Biochemist: How does a nanobody grip a loop-rich surface where methionines and tyrosines sit among small polar side chains, histidines and exposed backbone? That is the problem posed by this CAP domain-containing protein from Phytoactinopolyspora halotolerans.

The target sequence is: MEDRVVELTNDERRAHGCEDLHVDDRLHQAAQSHSDDMAERNYMSHTSPEGEGPGDRAEAAGYPRWSGENIAMGYTTAEAVVEGWMKSEGHRANILNCESAAIGVGVAEGDDGIYWTQLFGYE

The starting nanobody is: EVQLVESGGGLVQAGGSLRLSCAASGSISSISQMGWYRQAPGKQRVVVASIFSGGTTFYSNSVKGRFTISRDNAKNTVYLQMNSLKPEDTAVYYCWLENIDYDEYWGQGTQVTVSS

The predicted pose of the binder on its target:
Amino acid sequence: MEDRVVELTNDERRAHGCEDLHVDDRLHQAAQSHSDDMAERNYMSHTSPEGEGPGDRAEAAGYPRWSGENIAMGYTTAEAVVEGWMKSEGHRANILNCESAAIGVGVAEGDDGIYWTQLFGYE
Amino acid sequence: EVQLVESGGGLVQAGGSLRLSCAASGSISSISQMGWYRQAPGKQRVVVASIFSGGTTFYSNSVKGRFTISRDNAKNTVYLQMNSLKPEDTAVYYCWLENIDYDEYWGQGTQVTVSS
């Protein structure tokens, strides 16, 4: 699922004229950690209950310059989640930011549904 | 300062319906998403449903097919239509808002009680 999200994201970027994103293990670690936490504690927010945001997670994973984050819950396929993000102006803007160079994706299944995190960076 | 005011809670018998409303007011930057959380007695507050500014909706598995979230962007108001209510839906329901800067705002909550 995670690799398919990256593939579909790059398809949208190429259609818009942006270069492909490469997967960064640090962004993946940050994104996976967030999806795991959302699934475990059943919240749908960029900010954890302790107040940690995407920048805090990226920094903790050793990644210096994050550029955006998309989240979702309840989608069961990579195709559905990327389509959903592309229909939302703010989410689409993160995907189509041609200045972004790297991506990490995290997917976690919880009792309440599947949680998705897509984290971008400039490097 | 942002304020969120919930309404529409109450007591209902199992199988019944309720509609919650939440109006956002104050100094609101661009809204990214609005939604509903609930907290049952002795449990953690958990997400029920959310809706993004573009209309995309998300639901927890426990409410899919029974609850519908919608919003009126002109009024900065979010609604939760709750059908086929079960005793397990008994909780305090909190309105929640996230802006594009990831600031979060919470209402004071409204009680929903579903009797068997």

Structural biologist: It has to combine nonpolar packing with hydrogen bonds. All structures and binding changes here are computed predictions, not laboratory measurements. Numbering runs sequentially along each chain. Every swap is in the nanobody, made on the best design so far, which we call the reference.

Biochemist: What does S50N do in CDR2?

Structural biologist: It is expected to hurt. Serine only grazes target M44, whereas asparagine packs against it, and binder K64 loses its hydrogen bond to the target's G74 backbone. A larger polar group may be unwelcome beside methionine.

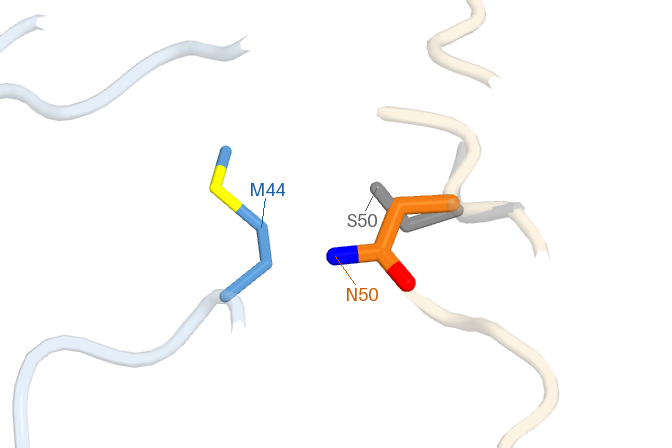
S50N is shown near target M44, with the old side chain gray, the new one orange and the target blue. These views use one predicted model apiece and draw its polar contacts as dashes; the text counts only contacts that most of the models share.

Biochemist: And Y59D, also in CDR2?

Structural biologist: Predicted affinity decreases. Tyrosine lightly touches target M73, G74 and D112; aspartate reaches only D112. Hydrogen bonds appear elsewhere, but binder F58 loses packing on target M44 and A72, and binder K64 loses its bond. The tyrosine may help position its neighbors.

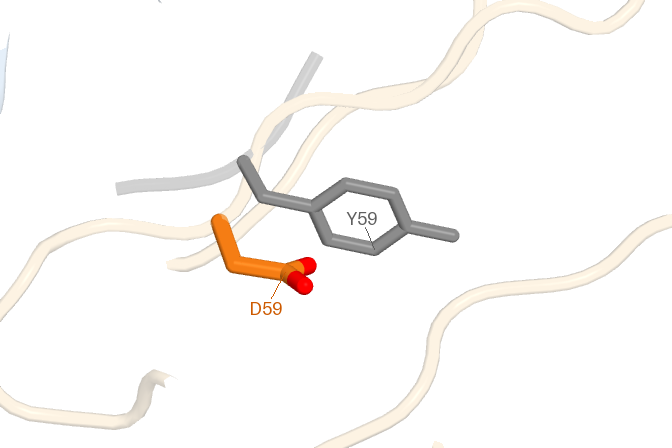
Y59D is shown with no target residue near enough to draw.

Biochemist: What about T56L in the same loop?

Structural biologist: The modelled interface improves, making this the reference. Threonine skims target Y75, G84, K87 and S88, while leucine settles against G84 and S88. Its longer, nonpolar side chain probably fills space that threonine leaves open.

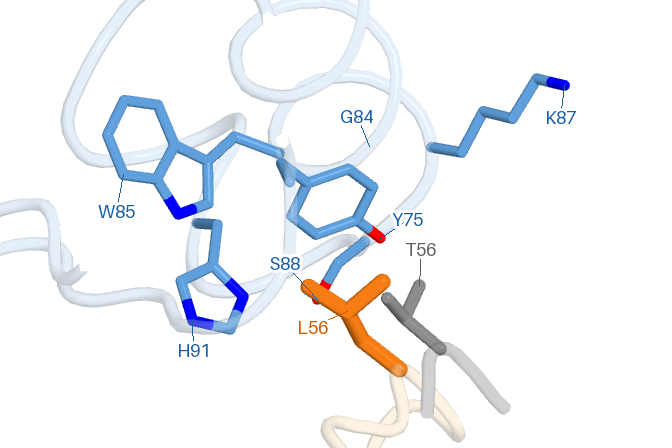
T56L is shown among target Y75, G84, K87 and S88.

Biochemist: How does W96T fare in CDR3?

Structural biologist: Predicted binding is essentially unchanged, so the reference stays. Tryptophan rests on target S45 and threonine makes no lasting contact, suggesting that the large ring contributes little.

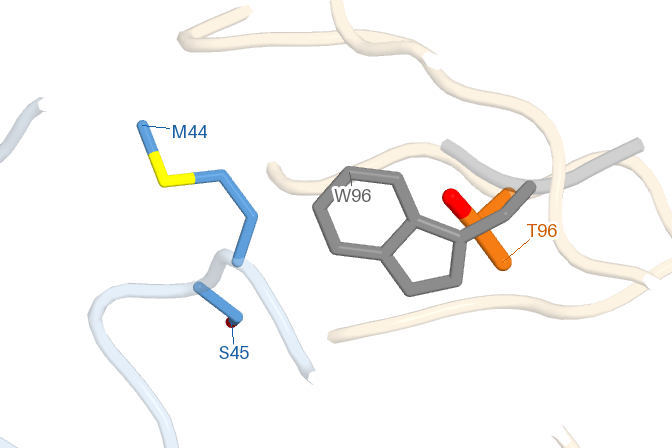
W96T is shown beside target M44 and S45.

Biochemist: What if CDR2 and CDR3 change together, in S50I/F58I/E98H?

Structural biologist: That design is a far poorer predicted binder, with no reliable placement on the target. In the reference, binder S50 and F58 lie by target M44, and binder E98 hydrogen-bonds to target S45 and the H46 backbone. Disturbing either region could matter, but no single swap can be blamed.

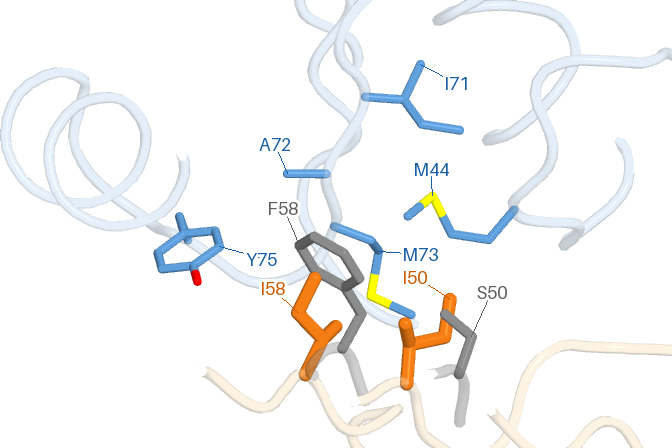
F58I and S50I are shown with target M44, I71, A72, M73 and Y75.

Biochemist: What happens with F52N in CDR2?

Structural biologist: Predicted binding is reduced. Phenylalanine lies against target M44 and H91; asparagine instead hydrogen-bonds to target S88 and H91. Those bonds apparently fail to repay the lost nonpolar packing.

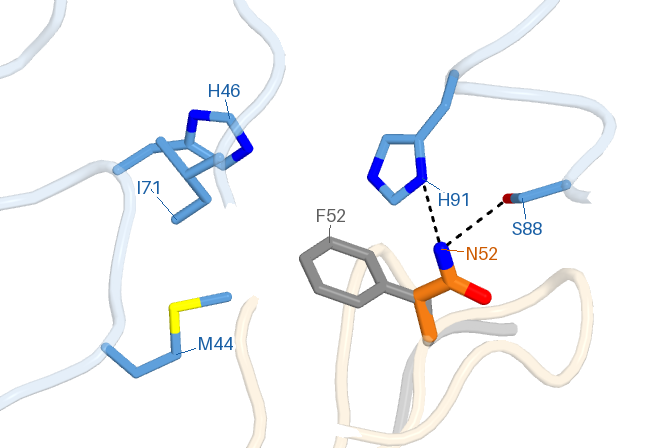
F52N is shown near target M44, S88 and H91.

Biochemist: And F58I alone?

Structural biologist: Predicted affinity increases, and it joins T56L in the reference. Isoleucine keeps the packing on target M44, A72 and M73 but gives up Y75, which now hydrogen-bonds to the binder's T57 backbone. Removing the ring may make room for that bond. The earlier triple's decline therefore seems to involve its other swaps.

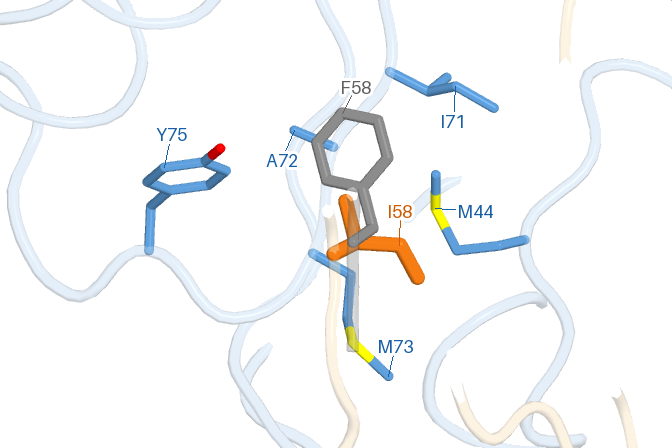
F58I is shown against target M44, A72, M73 and Y75.

Biochemist: What about G54S/I58K/Y102E, spanning CDR2 and CDR3?

Structural biologist: The modelled interface deteriorates sharply, leaving no trustworthy pose. Charges replace both binder I58, beside the target's methionines, and binder Y102, which rests on target H46, P54 and W66. Serine also adds bulk near target S88. Any of these might contribute.

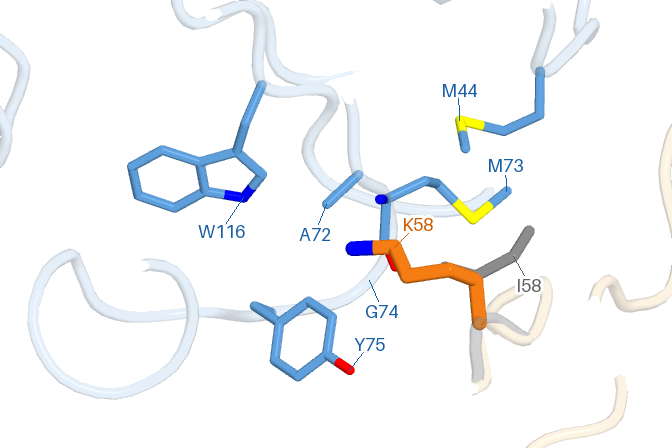
I58K is laid onto the earlier design's pose, near target M44, A72, M73 and Y75.

Biochemist: What does F52Y do?

Structural biologist: It is expected to hurt greatly. Tyrosine retains phenylalanine's contacts with target M44 and H91, though binder Q33 loses its hydrogen bond to the M44 backbone. The added hydroxyl may be hard to accommodate, but the contacts do not explain so large a drop.

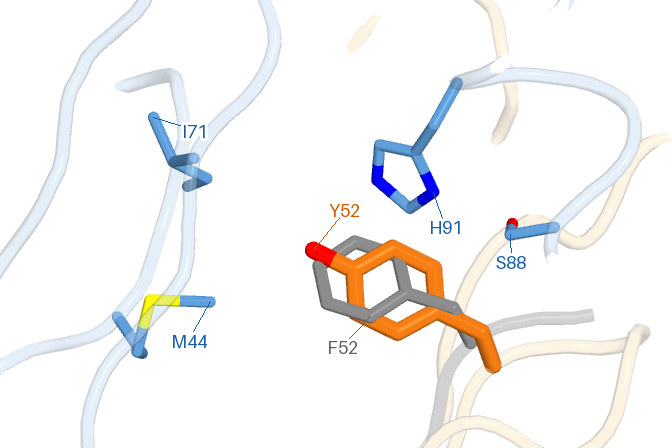
F52Y is shown with target M44, I71, S88 and H91.

Biochemist: And E104N in CDR3?

Structural biologist: Predicted binding is improved, so the swap is carried forward. Glutamate hydrogen-bonds to target S45, whereas asparagine here only brushes S45 and T47. These contacts do not account for the gain, though shedding a charge might lower the cost of displacing water.

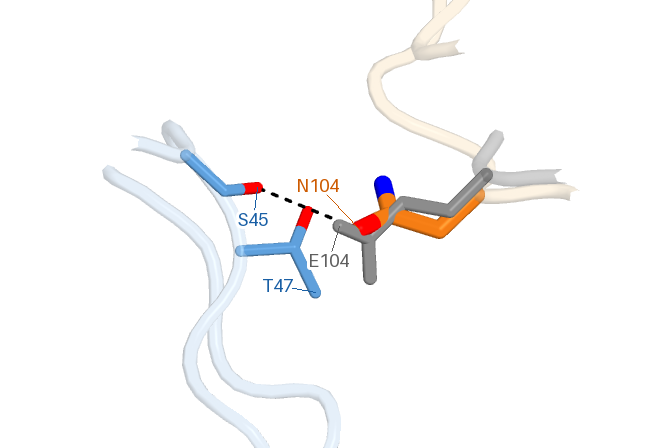
E104N is shown beside target S45 and T47.

Biochemist: How about W96Q/I100R/Y102G, all in CDR3?

Structural biologist: This is a better predicted binder and becomes the reference. Position 96 trades packing on target S45 for a faint touch of M44, and position 100 has no persistent contact either way. Glycine loses tyrosine's packing on target H46 and P54 but keeps the backbone hydrogen bond to target T47.

In the binder's framework, V47 gains packing on target M44, while S60 and N61 gain hydrogen bonds to target D112. The nanobody may seat better, although the credit cannot be divided among the swaps.

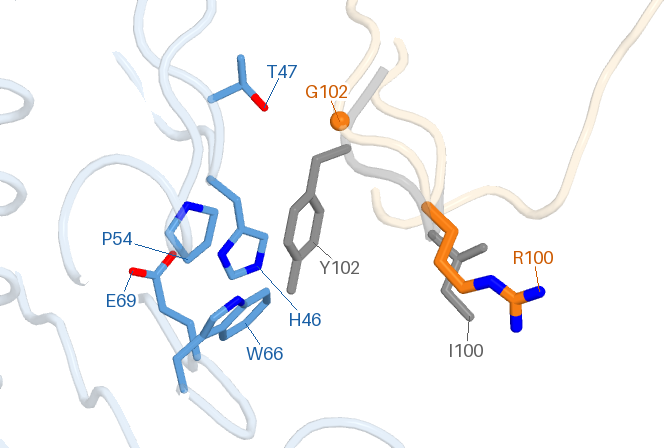
Y102G and I100R are shown near target H46, T47, P54 and W66.

Biochemist: What comes of F52M/T57R/N104L, across CDR2 and CDR3?

Structural biologist: Predicted affinity decreases. Methionine keeps the ring's contacts with target I71 and H91 but loses M44. Position 57 loses its backbone bond to target Y75. Binder N104, which hydrogen-bonds to target S45 in this reference, gives way to leucine resting on target T47. The losses may together outweigh new hydrogen bonds elsewhere.

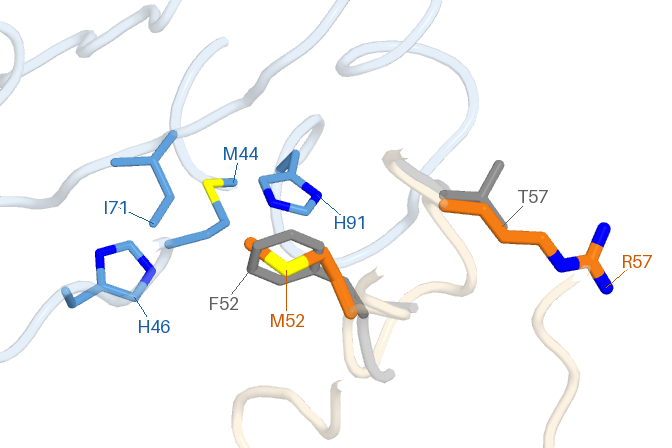
F52M and T57R are shown with target M44, H46, I71 and H91.

Biochemist: And G54D in CDR2?

Structural biologist: Predicted binding is greatly reduced, and no dependable pose emerges. Glycine sits at the edge of target K87, S88 and E89. Aspartate could crowd them, repel E89 or strain a turn suited to glycine.

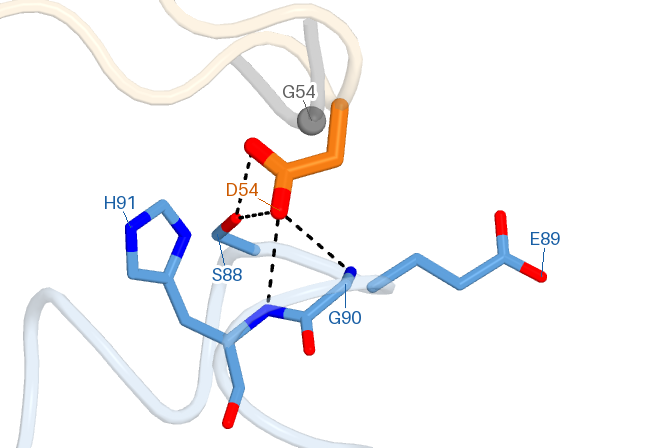
G54D is shown near target S88, E89, G90 and H91.

Biochemist: What does S32K do in CDR1?

Structural biologist: Predicted affinity stays about level, and the swap is not kept. Lysine packs against target H46, which serine hardly reaches, but the added contact brings no evident benefit.

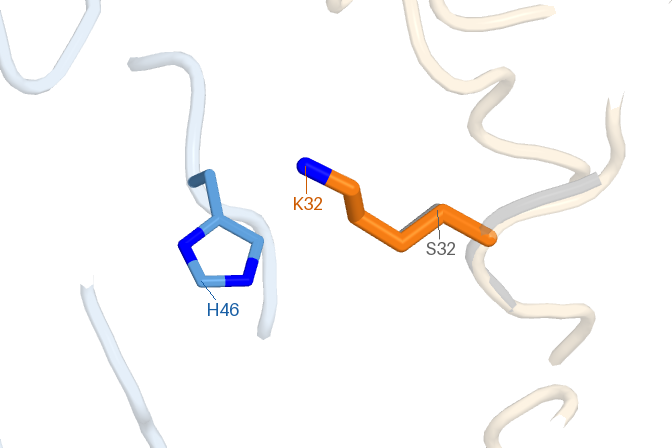
S32K is shown beside target H46.

Biochemist: How does Q33D/F52Y/I58F fare, across CDR1 and CDR2?

Structural biologist: The modelled interface deteriorates. Aspartate loses glutamine's bond to the target's M44 backbone, and tyrosine leaves target M44 and I71, lying against G90 and H91. Phenylalanine again contacts target Y75, while the binder's T57 backbone bond to it disappears. A looser hold around M44 is a plausible shared cause.

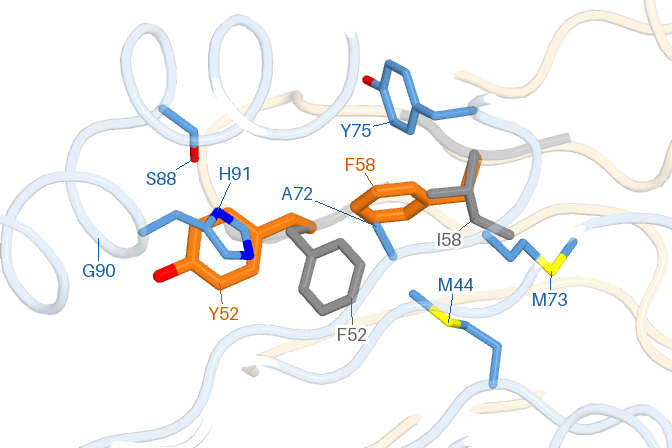
I58F and F52Y are shown among target M44, M73, Y75, G90 and H91.

Biochemist: And F52Y/I58Q/G102R, in CDR2 and CDR3?

Structural biologist: It is a much poorer predicted binder. Positions 52 and 58 both lose target M44, as does binder Q33. Glutamine bonds to the target's M73 backbone and arginine packs against target H46, P54 and W66, apparently without compensating. F52Y is very damaging alone and may explain much of this.

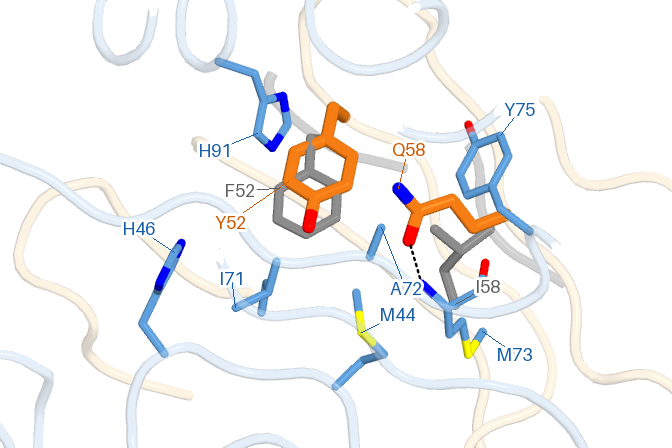
I58Q and F52Y are shown with target M44, A72, M73, Y75 and H91.

Biochemist: Which design comes out best overall?

Structural biologist: The one carrying T56L/F58I/W96Q/I100R/Y102G/E104N, a far better predicted binder than the start, with a confidently modelled interface.

Its sequence is: EVQLVESGGGLVQAGGSLRLSCAASGSISSISQMGWYRQAPGKQRVVVASIFSGGLTIYSNSVKGRFTISRDNAKNTVYLQMNSLKPEDTAVYYCQLENRDGDNYWGQGTQVTVSS

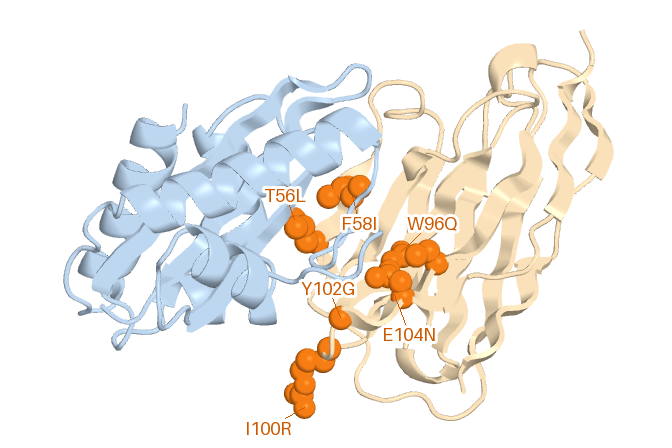
The whole complex shows the target in pale blue, the binder in pale orange and side chains changed from the start as orange spheres.

Biochemist: So what does this target want from a binder?

Structural biologist: The predictions favor nonpolar CDR2 side chains: phenylalanine at 52 against target M44, I71 and H91, leucine at 56 by target Y75 and G84, and isoleucine at 58 against target M44, A72 and M73. Binder framework residues Y37, V46 and V47 extend the packing across target N42 to M44.

They also favor hydrogen bonds around that patch: binder Q33 and Y37 to the target's M44 backbone, the binder's T57 backbone to target Y75, binder K64 to target G74, and binder residues 60 to 62 to target D112. In CDR3, E98 and a neutral N104 engage target S45, while position 102 reaches target T47 through its backbone. Rings at 96 and 102 appear dispensable.

They argue against asparagine at binder position 50, asparagine or tyrosine at 52, aspartate at 54 or 59, and combinations that trade packing on target M44 for contacts elsewhere.